Interviewer: What is the target?

Designer: It is a DUF2703 domain-containing protein from Chloroflexota, or possibly one domain of it. The binder is a nanobody.

Interviewer: Here is the target sequence: MEVTMVLTELGKKYHDDIRKLLRESLAEAGLPDQPVEETMIRNDEEALPTKCLGSPTIRIDGFDVEYMEREPDERSAGVRYFNTMAGWKPIPEKGMLVRALQRAKERDQGK

And here is the starting nanobody: DVQLQASGGGSVQAGGSLRLSCVASQNLNNFANMGWYRQVPGSQRERVALIQPADTYYAGSVEGRFTISRDNAKNSIYLQMNNLKPEDSAVYYCRAFNYDAYWGQGTQVTVSS

The predicted pose of the binder on its target:
């Protein structure tokens, strides 16, 4: 399993909360020691090669935790907002991350 | 399809003010991200201002002089441009995005010395 996270300079005030949430989600999914490959970008030019959708862009085995196979082509070095029950938030819900991690565990079992 | 109509450009002398408007054909709550970008011929389009639910961002060259705002009731975003400089001359584009991105057709701003 590969877990990657792209973060942006514009989103820096949310980084610590995002990192904490991802670690908590990994622990809840039974993956407390799973490495996370973090990349920091500063501008839209860097968003193309990193496939950044805004901060945070979290992928598991190359699939975005929100969009999965339906990932958009648009790239951004801005803050990414998620549509939650409490409205648009710059941090995803833990439930979304835990479900994405559990689906990836099940796929890895299929070898 | 989402349509964005930008207006409010024109010619002003340095130190003057302009207010750009961008009207969307859909409810702005469908977008978490809205912004103004500008382009000078021969250069890439640069972000000038971005407005999100809890955040606003400005290019360093315009901070303190430009203010982005939104009015959800009018499905509009605005760029108030004060203390304009010749360096601010460009075509200004509005943008709305989250999954997909939509651009306005642009409005010319020309600031003379």

Where does it sit, numbering each chain sequentially rather than by an antibody scheme?

Designer: The site includes target loop residues L10, Y67, E74, V79 and Y81, with K13 on a helix and W88 on a strand. The binder's CDR1 lies against W88, CDR2 meets L10, K13, V79 and Y81, and CDR3 reaches Y67 and E74. All structures and binding changes here come from a computer model, not from measurement.

Interviewer: Each mutant is compared with the working design, the best so far. What does N30E do in CDR1?

Designer: It is predicted to be harmless, with no real gain. Asparagine only grazes target W88, and so does glutamate, so the added charge probably has little to act on.

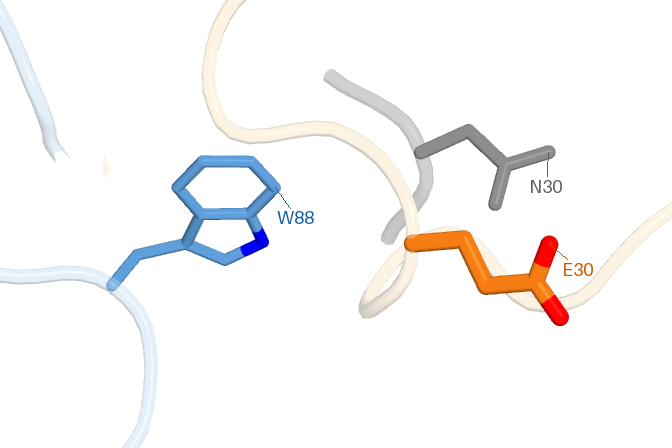
N30E beside target W88, with the old side chain in gray, the new one in orange and target residues in blue. Here and below, any dashes link polar atoms that lie close in one sampled model; only those that persist from model to model count as bonds in the text.

Interviewer: What about R95L in CDR3?

Designer: That mutant ranks lower. Binder R95 forms a salt bridge with target E74, which leucine cannot make, and the model no longer places the nanobody reliably. The charge pair may help hold it in position.

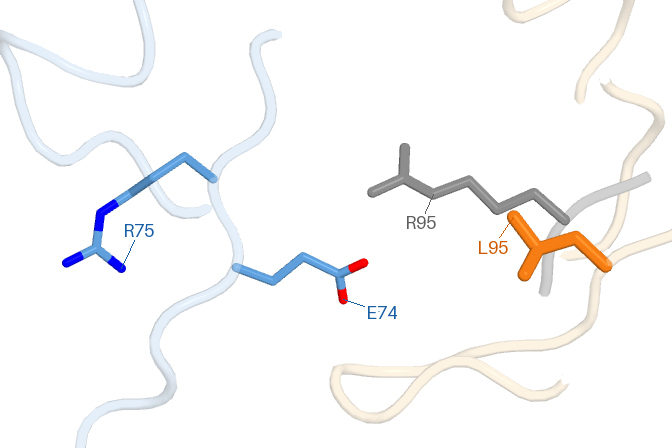
R95L with target E74 and R75.

Interviewer: And N98V, in the same loop?

Designer: It underperforms in silico. The asparagine only brushes target W88, yet with valine the docking becomes uncertain. So light a contact doesn't explain the result, though a branched side chain might disturb the loop's shape.

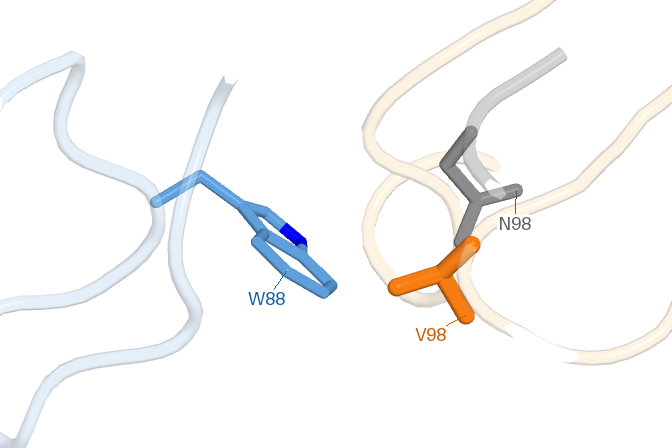
N98V near target W88.

Interviewer: How does P53L fare in CDR2?

Designer: Predicted affinity is lower. The proline rests against target Y81, while the leucine mutant has no dependable placement. Proline offers a compact nonpolar surface and also restrains the backbone, and either could matter here.

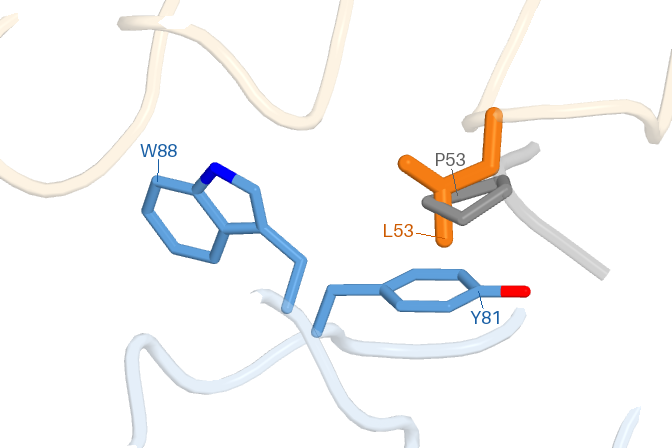
P53L with target Y81 and W88.

Interviewer: What happens with F97Y in CDR3?

Designer: The ranking is about the same. Phenylalanine has no consistent contact with the target, and tyrosine, with its extra hydroxyl, just skims target E74. The starting sequence remains the working design.

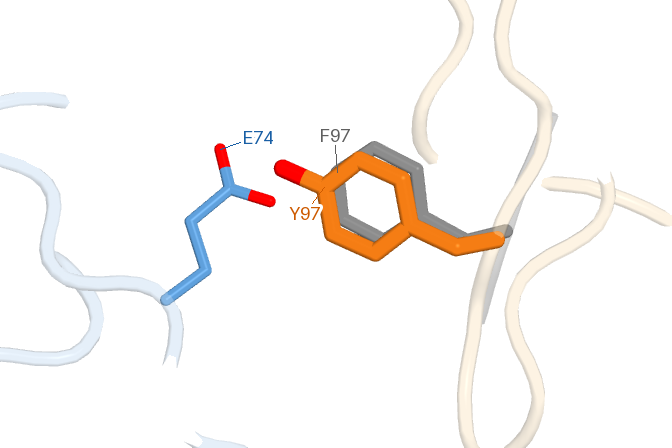
F97Y near target E74, with the old binder laid onto the new pose.

Interviewer: And Y99R, also in CDR3?

Designer: It ranks far higher and becomes the working design. Tyrosine lies against target Y67. Arginine keeps that contact, extends to target P72 and hydrogen-bonds to the backbone of target R70. This brings two positive charges close together, but the added contacts apparently outweigh any repulsion. Arginine's long chain can lie along a ring while its tip donates hydrogen bonds.

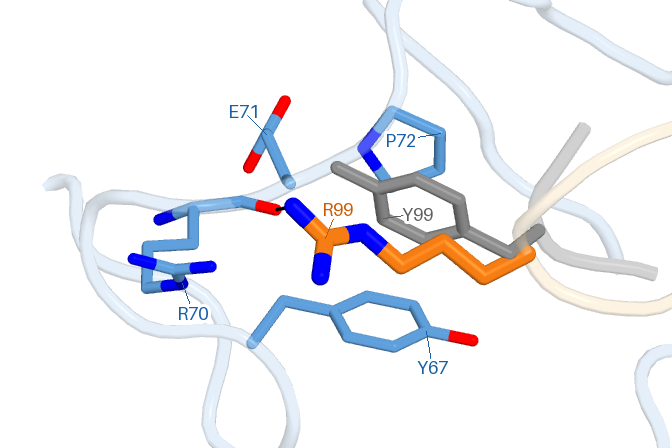
Y99R with target Y67, R70, E71 and P72.

Interviewer: What does R99S do at that position?

Designer: Predicted affinity falls sharply. Serine still touches target Y67 but loses P72 and the hydrogen bond to the R70 backbone. It is probably too short to reach them, so R99 stays.

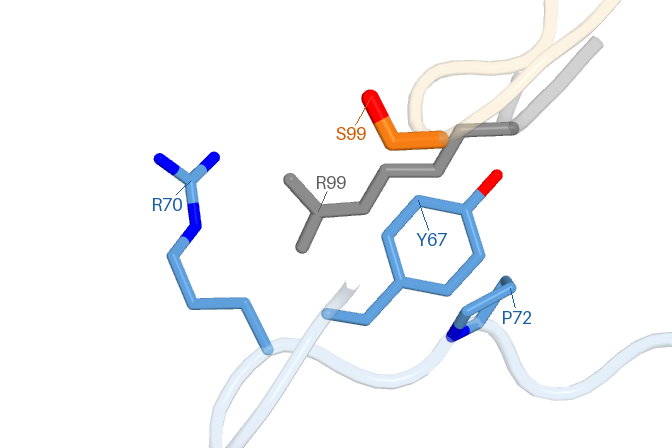
R99S with target Y67, R70 and P72.

Interviewer: What about D55E in CDR2?

Designer: It outperforms the working design in silico and is carried forward. In the working design, aspartate forms a salt bridge with target K13, hydrogen-bonds to target Y14 and Y81, and leans on Y14. Glutamate keeps all that and also nestles against target V79 and Y81. Its extra methylene seems to add nonpolar contact while preserving the polar ones.

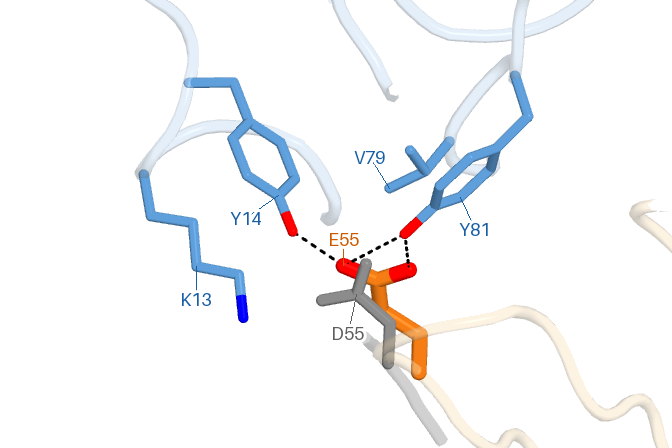
D55E with target K13, Y14, V79 and Y81.

Interviewer: And A54P, next door?

Designer: That is predicted to be very harmful. The backbone of binder A54 hydrogen-bonds to target Y81, and with proline the model finds no convincing arrangement. Proline lacks an amide hydrogen and restricts backbone angles, so it could disrupt that bond or the turn around it.

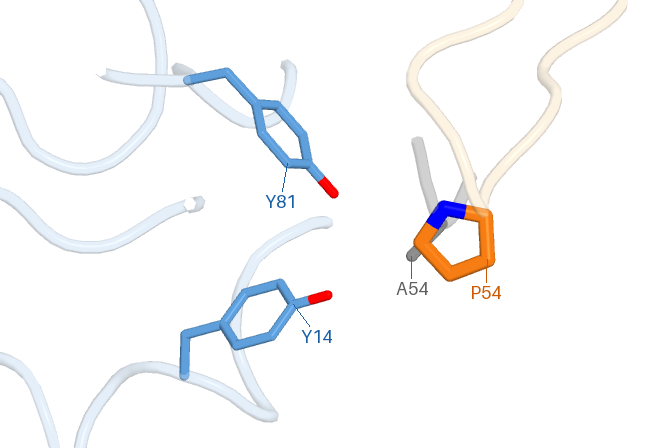
A54P near target Y14 and Y81, with the mutant laid onto the earlier design's pose.

Interviewer: How does R99T compare with the working design?

Designer: It ranks much lower. Like serine, threonine keeps target Y67 but gives up P72 and the R70 backbone bond. Elsewhere, binder Y37 gains a hydrogen bond to target E74, and binder R95 presses against E74, without making up the loss. Both short substitutions suggest that reach matters at position 99.

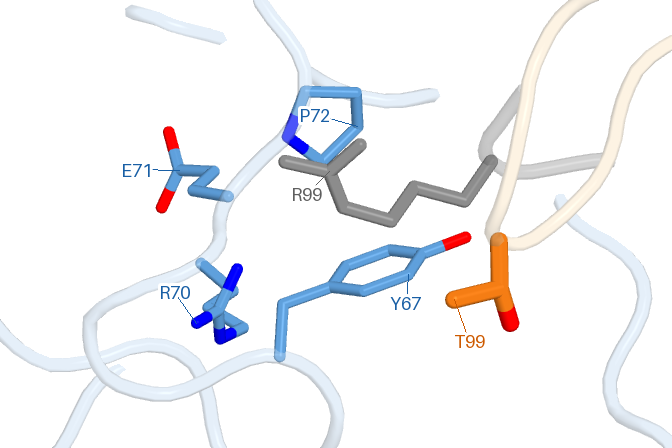
R99T with target Y67, R70, E71 and P72.

Interviewer: What does A32I do in CDR1?

Designer: Predicted affinity is higher, and it joins R99 and E55 in the working design. Alanine and isoleucine both sit against target Y81 and W88, but isoleucine offers those rings more hydrophobic surface.

The pose also shifts. Binder R47, in the framework, gains a hydrogen bond to target S76, binder Q52 settles against target V79, and binder E55 meets target L10. The backbone bonds from binder N29 to target W88 and binder A54 to target Y81 disappear, as does E55's nonpolar contact with Y81. The gain may come from this rearrangement as much as from local fit.

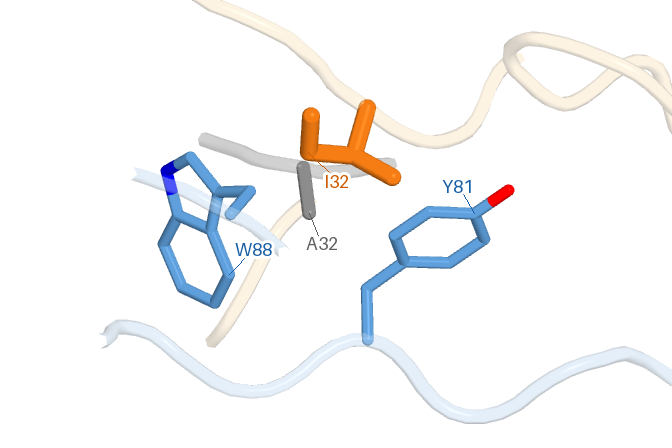
A32I with target Y81 and W88.

Interviewer: What about A54F in CDR2?

Designer: It is predicted to be neutral, so alanine stays. In the shifted pose, alanine only skirts target K13, Y14 and Y81, and phenylalanine does likewise. There seems to be room for a ring, but little for it to gain.

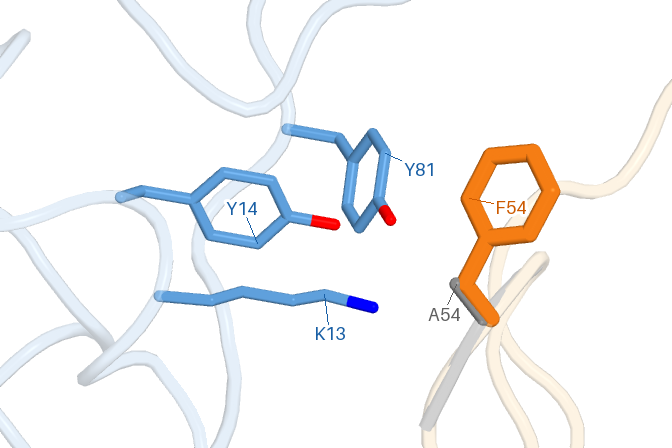
A54F with target K13, Y14 and Y81.

Interviewer: And Y57L, in the same loop?

Designer: The mutant ranks about level and is not adopted. Binder Y57 now lies against target N43 and D44 and hydrogen-bonds to the D44 backbone. Leucine trades those for contact with target A77, while binder Y37 gains a hydrogen bond to target E74. The new contacts may offset the lost ones.

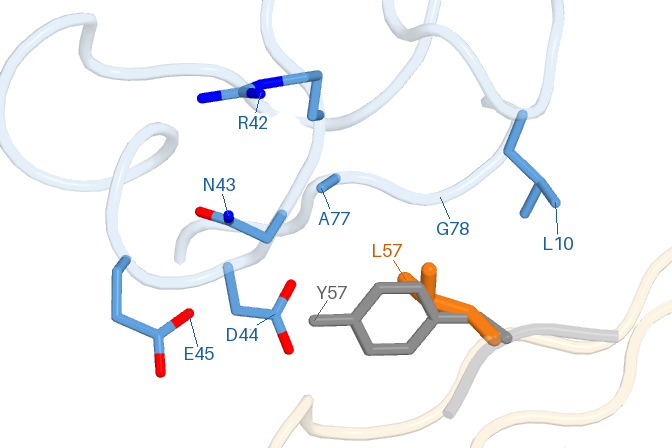
Y57L with target L10, R42, N43, D44, E45, A77 and G78.

Interviewer: How does F97H fare in CDR3?

Designer: Predicted affinity is essentially unchanged. Neither phenylalanine nor histidine engages the target consistently, which fits the indifference to tyrosine here. F97 is kept.

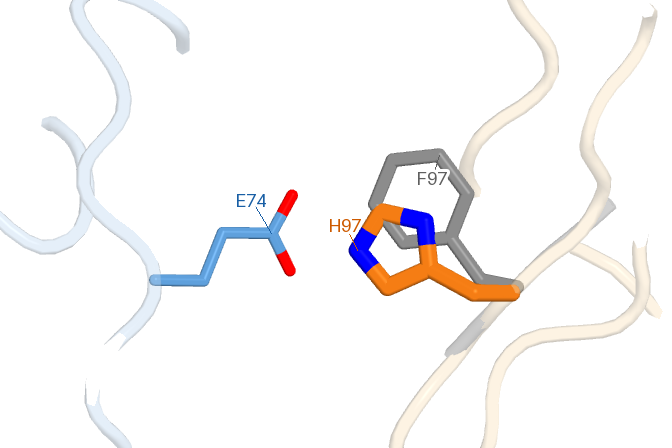
F97H near target E74.

Interviewer: What happens with Y57R in CDR2?

Designer: It underperforms by a wide margin in silico. Tyrosine's contacts with target N43 and D44 give way to an unresolved binding mode. Since leucine is tolerated, losing those contacts is unlikely to be the whole cause, and a charged side chain may simply suit this spot poorly.

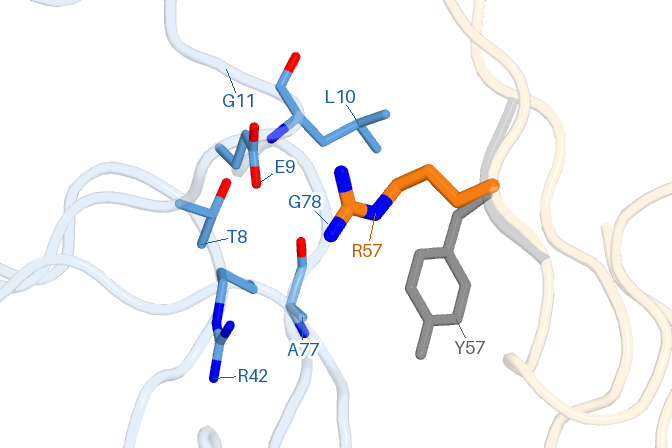
Y57R with target T8, E9, L10, G11, R42, A77 and G78, the mutant laid onto the earlier design's pose.

Interviewer: And A54I?

Designer: That substitution ranks far lower. Alanine's contacts with target K13, Y14 and Y81 are faint, yet with isoleucine the model cannot settle on a complex. Size alone is no explanation, because phenylalanine is accepted. Isoleucine branches next to the backbone and, like proline, may strain the turn.

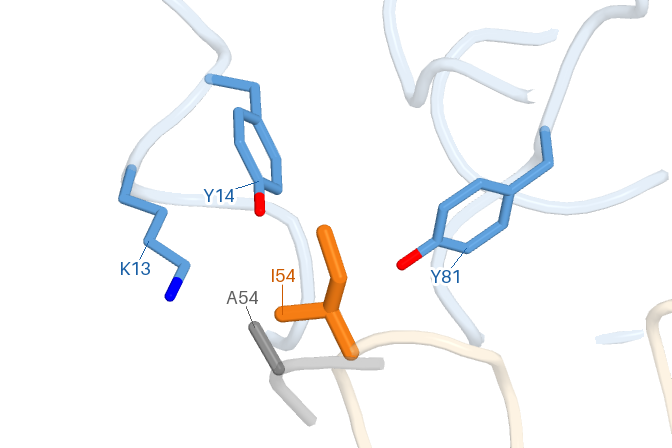
A54I with target K13, Y14 and Y81.

Interviewer: What does Y57N do?

Designer: Predicted affinity drops steeply. Asparagine touches target L10 but loses N43, D44 and the backbone hydrogen bond. With tyrosine and leucine accepted, and arginine and asparagine disfavored, position 57 appears to need a substantial, uncharged, largely hydrophobic side chain.

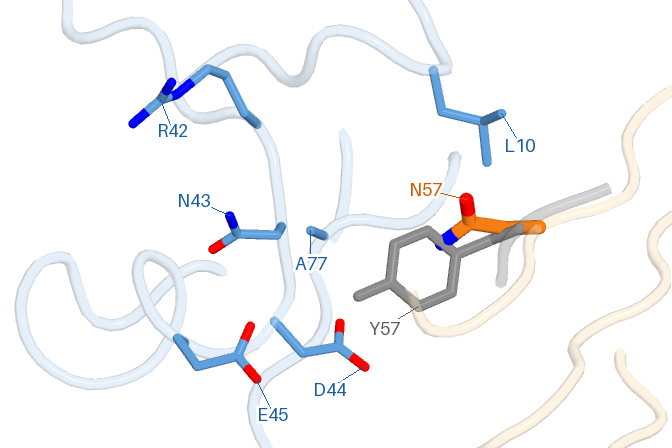
Y57N with target L10, R42, N43, D44, E45 and A77.

Interviewer: Which design comes out best overall?

Designer: The one carrying Y99R, D55E and A32I. It ranks far above the start, and the model is confident in its interface. Its sequence is: DVQLQASGGGSVQAGGSLRLSCVASQNLNNFINMGWYRQVPGSQRERVALIQPAETYYAGSVEGRFTISRDNAKNSIYLQMNNLKPEDSAVYYCRAFNRDAYWGQGTQVTVSS

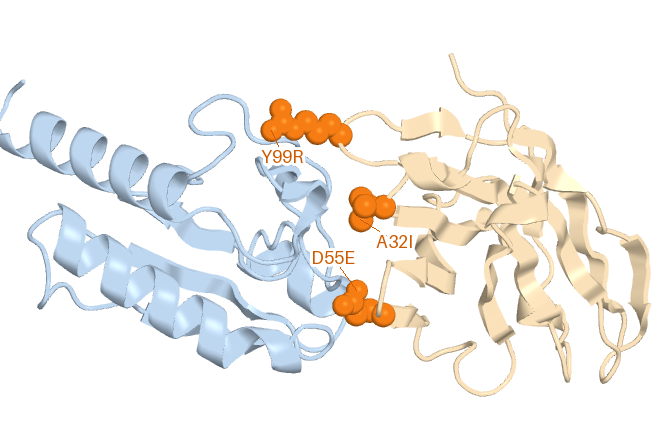
The whole final complex, with the target in pale blue, the binder in pale orange and side chains that differ from the start as orange spheres.

Interviewer: What does this target want from a binder?

Designer: The predictions favor nonpolar contact around target Y81 and W88, surrounded by polar anchors. On the binder, that means a hydrophobic I32 against both rings, a compact P53 on Y81 and N98 beside W88. Binder Q52 touches V79 and Y81 and hydrogen-bonds to the V79 backbone. Position 55 favors glutamate, which in the final model touches target L10 and V79 and hydrogen-bonds to Y14 and Y81, though its earlier salt bridge to K13 is no longer seen.

The target's acidic residues are met by the binder's arginines: R47 pairs with D44, R95 with E74, and R99, in the final pose, with E66. Position 57 favors tyrosine, against target N43 and D44, or leucine, while the substitutions at 30 and 97 matter little.

The predictions argue against short side chains at 99, proline or isoleucine at 54, arginine or asparagine at 57, leucine at 53 or 95, and valine at 98.